# Antibody variants against UPF0367 protein Pro_0144

The target is the bacterial UPF0367 protein Pro_0144: MYLIELALKLSPLPLSVQRKKLEDAKALYNQLKESLKKGDPRLLEISCEQVEDKKIAVLVSEVLAVQMYEKTAGAGGNRRPGFSFDE

The starting Fv, numbered sequentially along each chain: VH: QVQLVQSGAEVKKPGSSVKVSCKASGGTFSDVAISWVRQAPGQGLEYLGYIDVSTGIANYNEKFKGRVTITADKSTSTAYMELSSLRSEDTAVYYCARSPKNKGIFTFGLDVWGQGTMVTVSS VL: DVVMTQSPLSLPVTLGQPASISCRSSQSDDDGVFDLFLNWFQQRPGQSPRRLIYKASNRDSGVPDRFSGSGSGTDFTLKISRVEAEDVGVYYCMQGLAFPRTFGQGTKLEIK

Predicted structure:
């Protein structure tokens, strides 16, 4: 299970969606990179594979960063940050 | 089976506008993008832009920005493309084509095409 | 814009013989996902385009198995194992990753 997270310019809480397959996660990540490069489309709507009926709609101009990572064991109902470099 | 049926051929004068319709049947309309592609006589395919029907947000090829408007009407399952300030080089067949959303992002090419609408711009 | 370059642009083929069409992208995605956005279309004379292949190698429903797609990175190929008379037309590759979507110039397949 893979997470794609969007950091927002004016919010400390990231938005996220999940993909089951690495191929699908990489595809979404690269499409988001292309949107950020061009600054369009103005609005994106993205769904999640893990949470039925979860959709996020985001203004592309308000996205600061996007990251992709694999969920680790023990991330059941609790999400972990993708970046864990030190204790 | 999903079908896209377009409005009929148009003959226009330079400087005028044309609006082509694209009616969808036999499938969902709310979870797709409708793209517009043109083909000048004897030439290749050129992408104009698309509309995400669920959000109503269109995205335009920069070459046509300011002259092209793409809209959709969910209640009639119909997309529209309007091209303004027509020039003789806008003479082409205009196609609509569908892309289903793949979990909110369009990752696939144009899986269903309309029959095309010939637009002739001549004085 | 991403440029898609097809070769050859004109392809005369004898009935029953194989045909091969090349498509090269000016952009490569280092994550190896560009092929997921690579499509092939057939346009028969007087008709609208029809999708043959998506994700570089997946045949669309109803497309004969004599058509196959392959490739990755920047280099993609459409092959027809045994050309039939109904295969006459123009073939286009298209990339769907970057905006705007862009097509190759087209390859006109003719029977000798």
């Amino acid at each position: 299970m893979y997470l794609i997270e969007l950091a927002l310019k004016l919010s400390p809480l990231p938005l996220s969606v999940q993909r089951k397959k690495l191929e699908d996660a990489k595809a979404l990540y690269n499409q988001l990179k292309e949107s950020l490069k061009k600054g369009d489309p103005r609005l994106l709507e993205i769904s999640c594979e893990q949470v039925e009926d979860k959709k996020i709609a985001v203004l592309v101009s308000e996205v600061l960063a996007v990251q992709m990572y694999e969920k680790t064991a023990g991330a059941g109902g609790n999400r972990r940050p993708g970046f864990s470099f030190d204790e | 089976q999903v079908q896209l049926v377009q409005s009929g051929a148009e003959v226009k004068k330079p400087g005028s506008s044309v609006k082509v319709s694209c009616k969808a049947s036999g499938g969902t309309f709310s979870d797709v993008a409708i793209s517009w592609v043109r083909q000048a006589p004897g030439q290749g395919l050129e992408y104009l832009g698309y509309i995400d029907v669920s959000t109503g947000i269109a995205n335009y090829n920069e070459k046509f920005k300011g002259r092209v408007t793409i809209t959709a009407d969910k209640s009639t399952s119909t997309a529209y493309m309007e091209l303004s300030s027509l020039r003789s080089e806008d003479t082409a067949v205009y196609y609509c084509a569908r892309s289903p959303k793949n979990k909110g992002i369009f990752t696939f090419g144009l899986d269903v095409w309309g029959q095309g609408t010939m637009v002739t711009v001549s004085s | 814009d991403v440029v898609m370059t097809q070769s050859p642009l004109s392809l005369p083929v004898t009935l029953g013989q194989p045909a091969s069409i090349s498509c090269r992208s000016s952009q490569s995605d280092d994550d190896g996902v560009f092929d997921l956005f690579l499509n092939w279309f057939q346009q028969r004379p007087g008709q609208s385009p029809r999708r043959l292949i998506y994700k570089a190698s997946n045949r669309d429903s109803g497309v004969p198995d004599r058509f196959s797609g392959s490739g990755s990175g920047t280099d993609f190929t459409l092959k027809i194992s045994r050309v039939e008379a109904e295969d006459v037309g123009v073939y286009y590759c298209m990339q769907g990753l970057a905006f705007p979507r862009t097509f190759g110039q087209g390859t006109k397949l003719e029977i000798k």

All structures and binding outcomes here are predictions, with no experimental measurements behind them.

## The heavy loops and light F37

The first mutant combines heavy S54Y and light F37R. Heavy S54 hydrogen-bonds to target E45, and light F37 rests against target A27 and Q31. Binding-wise, the variant is predicted to be severely impaired, so the starting design remains the parent. No reliable pose emerges; a charge replacing the ring, or crowding near target E45, could be responsible.

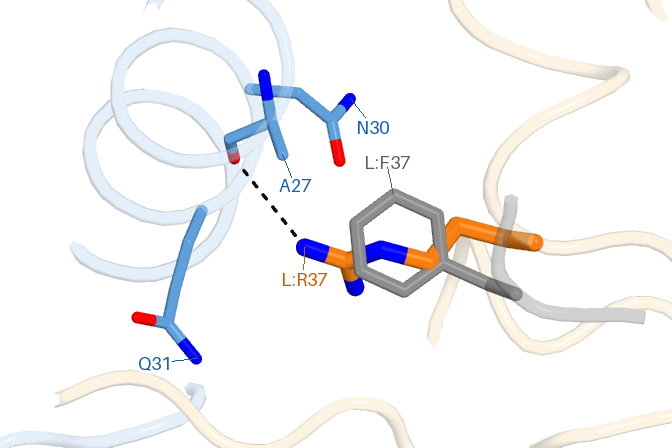
Light F37R beside target A27, N30 and Q31, with the old side chain gray, the new one orange and target residues blue. The close-ups each come from a single predicted structure, whose polar contacts are dashed; the text follows the consensus of the predictions, so the two can differ.

Next come heavy I57V and K103G. Heavy I57 contacts target L43, while heavy K103 makes backbone hydrogen bonds to target R19 and S47 and a salt bridge to E49. With these replacements, predicted binding improves, and the mutant becomes the parent. Valine still reaches target L43, and glycine keeps the backbone bonds, suggesting that the salt bridge is dispensable.

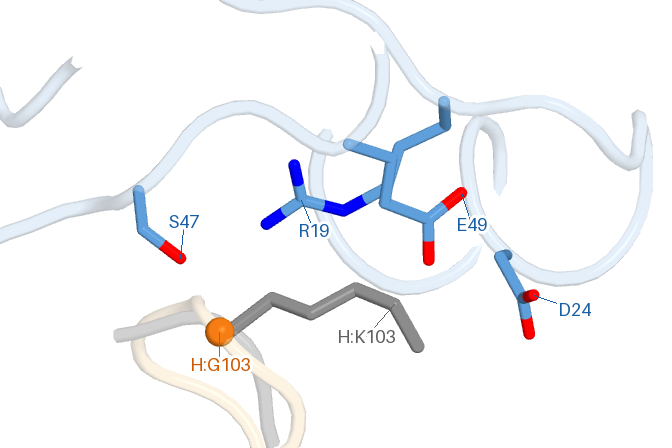
Heavy K103G beside target R19, S47 and E49.

Heavy N59Y and F106M replace an asparagine that hydrogen-bonds to target D40 and contacts P41, and a phenylalanine whose backbone bonds to target Q31. The result is a looser predicted binder than the parent. Methionine keeps the backbone bond. Tyrosine reaches target R42 but gives up the D40 hydrogen bond, perhaps a poor exchange.

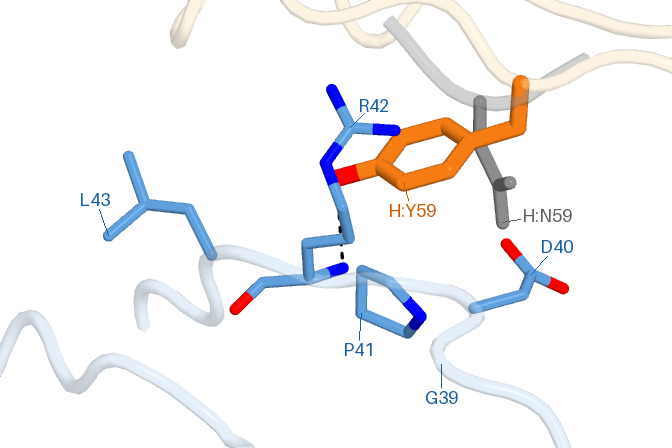
Heavy N59Y beside target D40, P41 and R42.

Heavy T55L alters a contact with target L43 and E45, while heavy F106T revisits the backbone partner of target Q31. The pair enhances predicted affinity and is carried forward. Threonine preserves the backbone bond, and leucine additionally reaches target L44. Its longer nonpolar side chain plausibly suits this leucine-bearing strand, though neither replacement is tested alone.

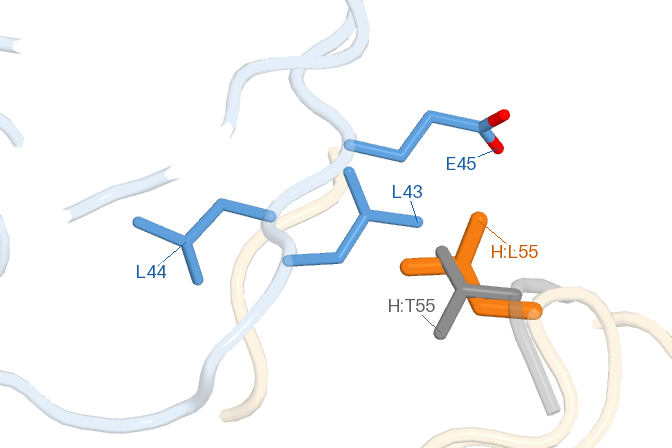
Heavy T55L beside target L43, L44 and E45.

Heavy Y50F and S54D change a tyrosine that grazes target P41 and a serine now lacking a steady contact. In terms of binding, they are expected to make the mutant far inferior to the parent. Phenylalanine settles against target P41 and aspartate finds no partner, while heavy N59 loses target D40 and heavy L55 loses target L44. An added negative charge near target E45 may be unfavorable.

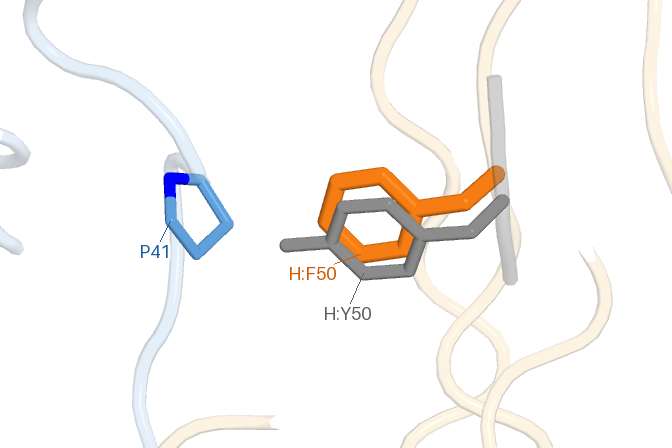
Heavy Y50F beside target P41.

Heavy G103K restores lysine where the backbone bonds to target R19 and S47, and heavy T107D changes a residue that brushes target Q31. Carrying both, the binder forms a stronger modelled interaction and becomes the parent. Lysine keeps those bonds and lies against target S47 and E49, while aspartate remains peripheral. The added contact, with a positive charge near an acid, may explain the gain.

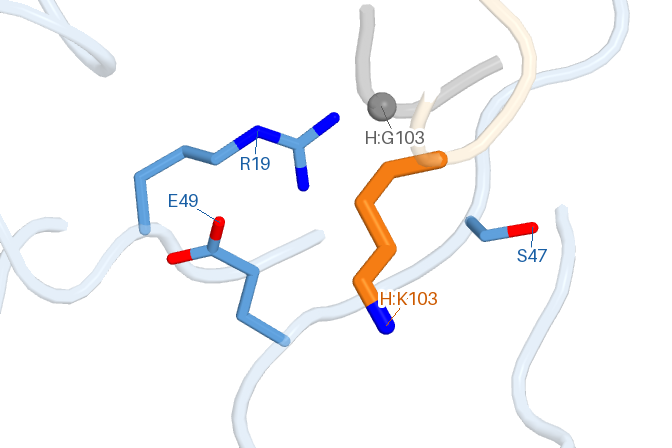
Heavy G103K beside target R19, S47 and E49.

## CDR-H2 and CDR-L1

Heavy L55Y and light L36N replace leucines that contact target L43 to E45 and target E23, respectively. Binding-wise, this variant is computed to be greatly impaired. Without a dependable pose the cause is uncertain: tyrosine may be too bulky, or asparagine too polar.

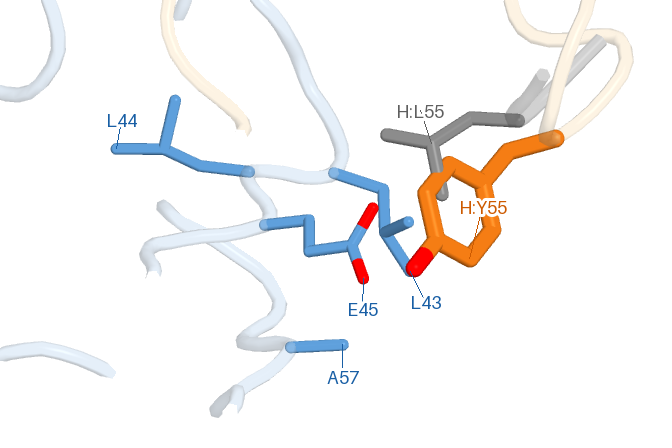
Heavy L55Y beside target L43, L44 and E45.

Heavy N59R changes the partner of target D40 and P41. It comes with light D31Q, where aspartate lies against target K26 and hydrogen-bonds to N30. Here predicted binding suffers badly, and the complex cannot be placed with confidence. Both sites may need a short polar side chain to position a hydrogen bond.

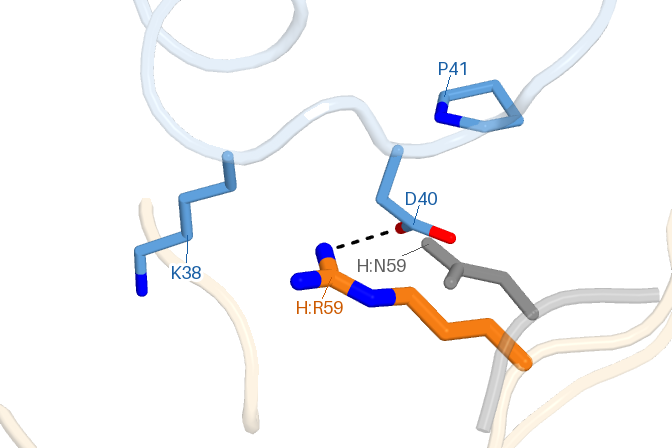
Heavy N59R beside target K38, D40 and P41.

Heavy V57I enlarges the residue on target L43, and light D31N neutralizes the one beside target K26 and N30. The mutant is predicted to bind more loosely than the parent. Isoleucine only skims target P41 to L43, while asparagine keeps target N30 but loses K26. A negative charge probably helps hold that lysine, although the heavy replacement may also contribute.

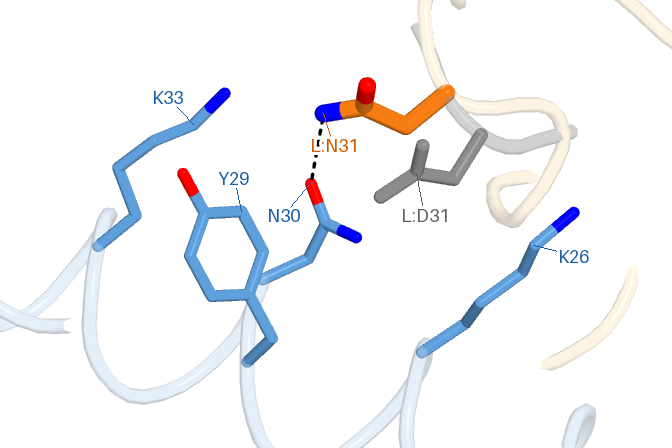
Light D31N beside target K26 and N30.

## CDR-H3 and the light loops

Heavy G104N adds a side chain where glycine lightly meets target E45 to S47, and light L97S shortens a leucine lying across target N30, Q31 and E34. Together they sharply reduce predicted affinity. No trustworthy pose results, so crowding at the strand and lost packing on the helix are only possibilities.

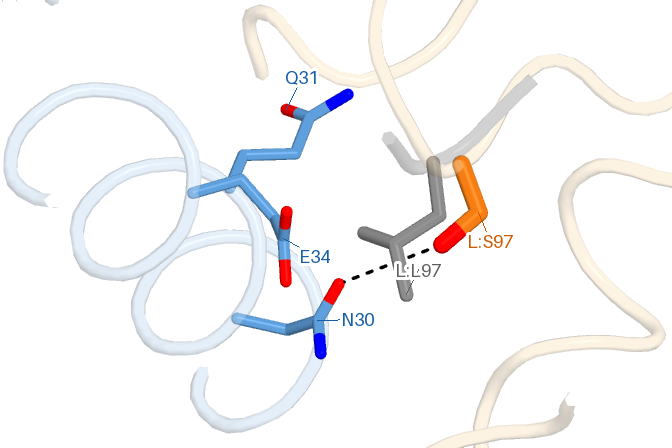
Light L97S beside target N30, Q31 and E34.

Light D31R reverses the charge beside target K26 and N30, while light P100M replaces a proline that grazes target K38. The mutant is expected to be a far inferior binder to the parent. The pose shifts, arginine has no stable partner, and methionine merely brushes target D40. Repulsion from target K26 or a loosened CDR-L3 could account for this.

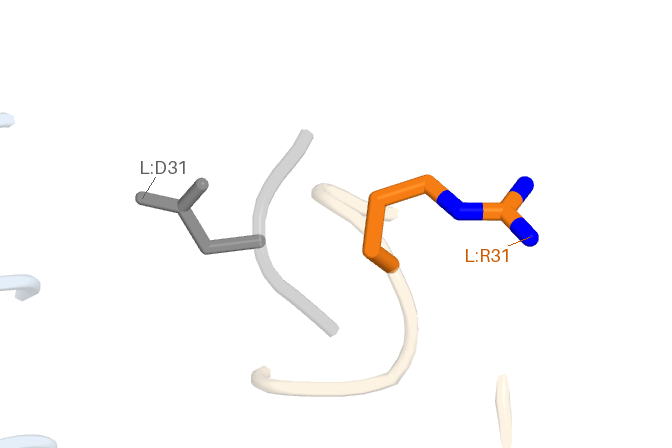
Light D31R, with the old binder overlaid on the new pose and no target residue near enough to draw.

Heavy K103Q and G104K move the lysine one place along, from the position bonded to target R19 and S47 to the glycine skirting target E45 to S47. The modelled interaction is weaker than the parent's. The new lysine contacts target E49, but glutamine loses the backbone bonds and heavy I105 leaves target L28. Loop shape apparently matters more than keeping a charge nearby.

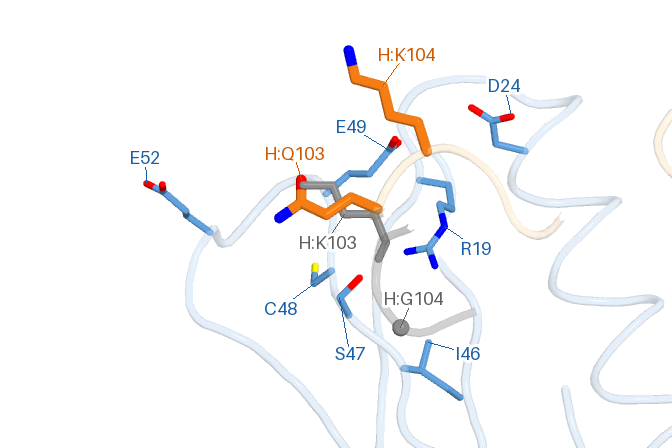
Heavy K103Q and G104K beside target R19, I46, S47 and E49.

Light F37L and L97F swap the ring on target A27 and Q31 with the leucine on target N30, Q31 and E34. Predicted binding is heavily impaired, and no convincing pose is found. Both positions remain hydrophobic, so the helix seems to require a particular shape at one or both.

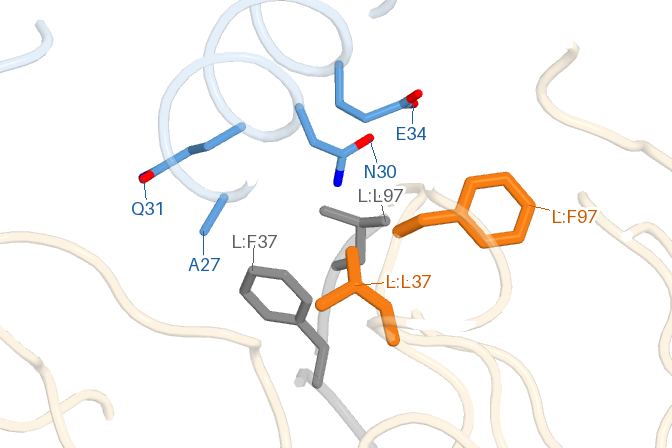
Light F37L and L97F beside target A27, N30, Q31 and E34.

Heavy K103T changes the partner of target R19, S47 and E49, and light V33I enlarges a valine against target K26, A27 and N30. For this pair, computed binding suffers greatly. In a shifted pose, threonine lacks the backbone bonds, isoleucine misses target A27, and light D31 loses target K26. A branched threonine may distort the heavy loop, or isoleucine may overfill its site.

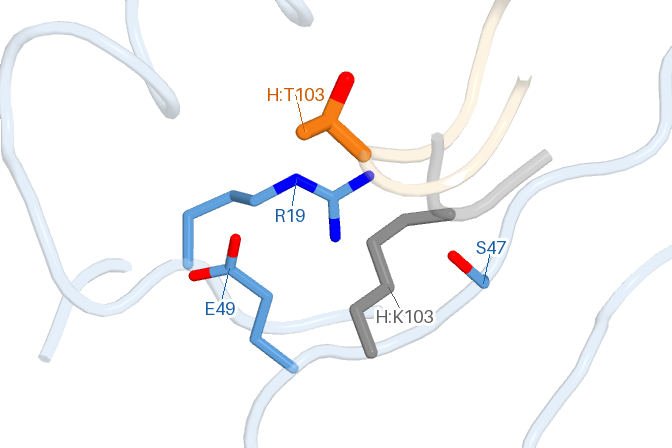
Heavy K103T beside target R19, S47 and E49.

## Around the target strand

Heavy D52T replaces a residue with no lasting contact, and heavy L55T restores threonine against target L43 to E45. The result is a looser predicted binder than the parent. Heavy T52 remains unengaged and heavy T55 loses target L44. Heavy S54 and K101 gain polar contacts with target E45, but these apparently cannot make up for leucine's packing.

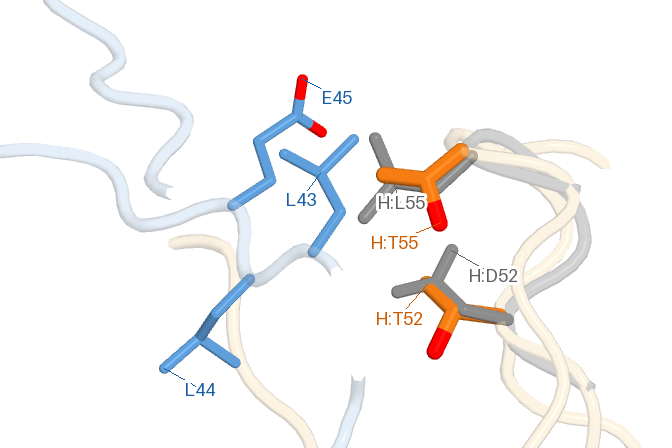
Heavy L55T and D52T beside target L43, L44 and E45.

Heavy G104S, at the glycine bordering target E45 to S47, accompanies light D31N, beside target K26 and N30. The replacements strongly reduce expected affinity. The pose moves: serine hydrogen-bonds to target E49, but heavy K103 loses its backbone bond to target S47, and asparagine again keeps only target N30. The new bond seemingly cannot offset these losses.

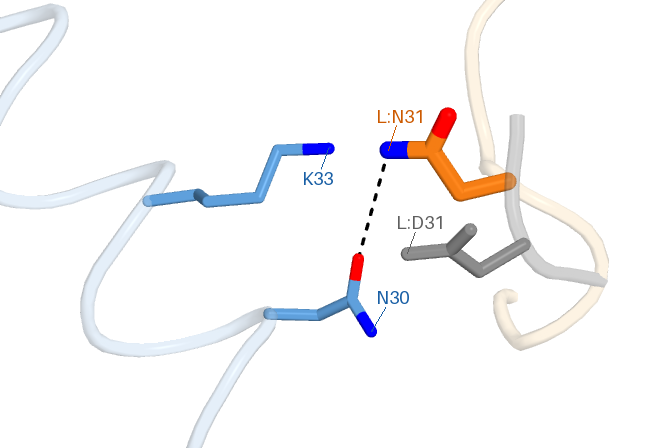
Light D31N beside target N30 and K33, with the old binder overlaid on the new pose.

Heavy V57P and G104A change the valine on target L43 and the same glycine. They are predicted to leave binding far inferior to the parent's. Proline holds no steady contact, and alanine only grazes target R19. The hydrogen bonds from heavy N59 to target D40 and from heavy K103 to target S47 disappear, suggesting that both loops are distorted.

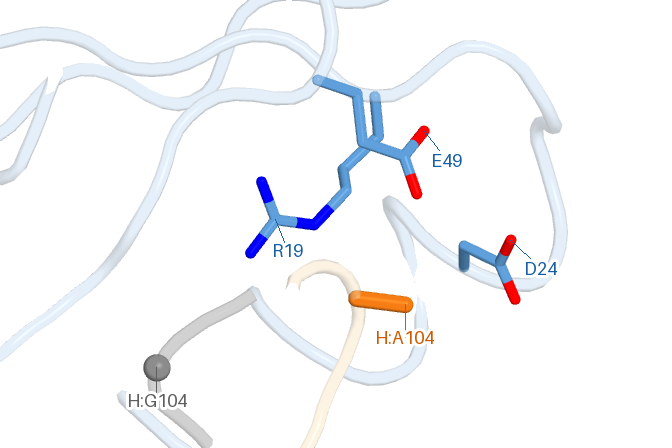
Heavy G104A beside target R19, D24 and E49, with the old binder overlaid on the new pose.

## The whole interface

The best design carries heavy T55L, I57V, F106T and T107D: VH: QVQLVQSGAEVKKPGSSVKVSCKASGGTFSDVAISWVRQAPGQGLEYLGYIDVSLGVANYNEKFKGRVTITADKSTSTAYMELSSLRSEDTAVYYCARSPKNKGITDFGLDVWGQGTMVTVSS VL: DVVMTQSPLSLPVTLGQPASISCRSSQSDDDGVFDLFLNWFQQRPGQSPRRLIYKASNRDSGVPDRFSGSGSGTDFTLKISRVEAEDVGVYYCMQGLAFPRTFGQGTKLEIK

It is predicted to bind far better than the start, with moderate confidence in the modelled interface.

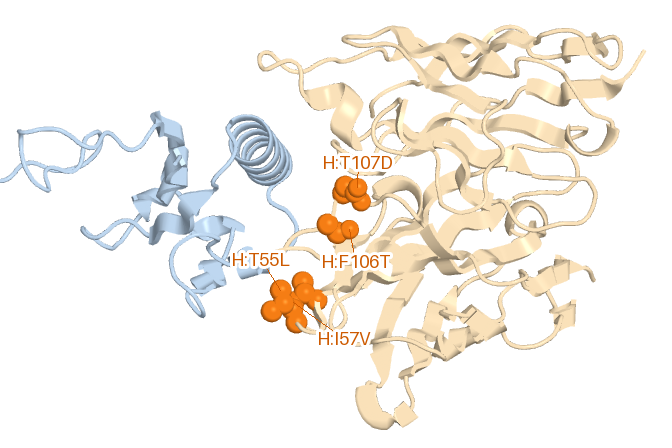
The final complex, with the target pale blue, the binder pale orange and side chains differing from the start as orange spheres.

Because the replacements come in pairs, preferences at single positions are inferences. Along the target strand, the predictions favor moderately sized aliphatic residues: leucine at heavy 55 over target L43 to E45, and valine at heavy 57. They favor asparagine at heavy 59 for its bond to target D40. In CDR-H3 they favor intact backbone bonds from heavy 103 to target R19 and S47, with lysine or glycine there and glycine at heavy 104. Heavy I105 supplies nonpolar contact with target L28 and I46, while heavy 106 bonds to target Q31 with every side chain tried.

On the target helix, the predictions favor the original light chain: acidic D31 beside target K26 and N30, with light V33, L36, F37 and L97 providing fitted hydrophobic surfaces. They disfavor mutants that add a side chain at heavy 104, remove the charge at light 31, reshape those hydrophobic contacts, or put a long side chain at heavy 59.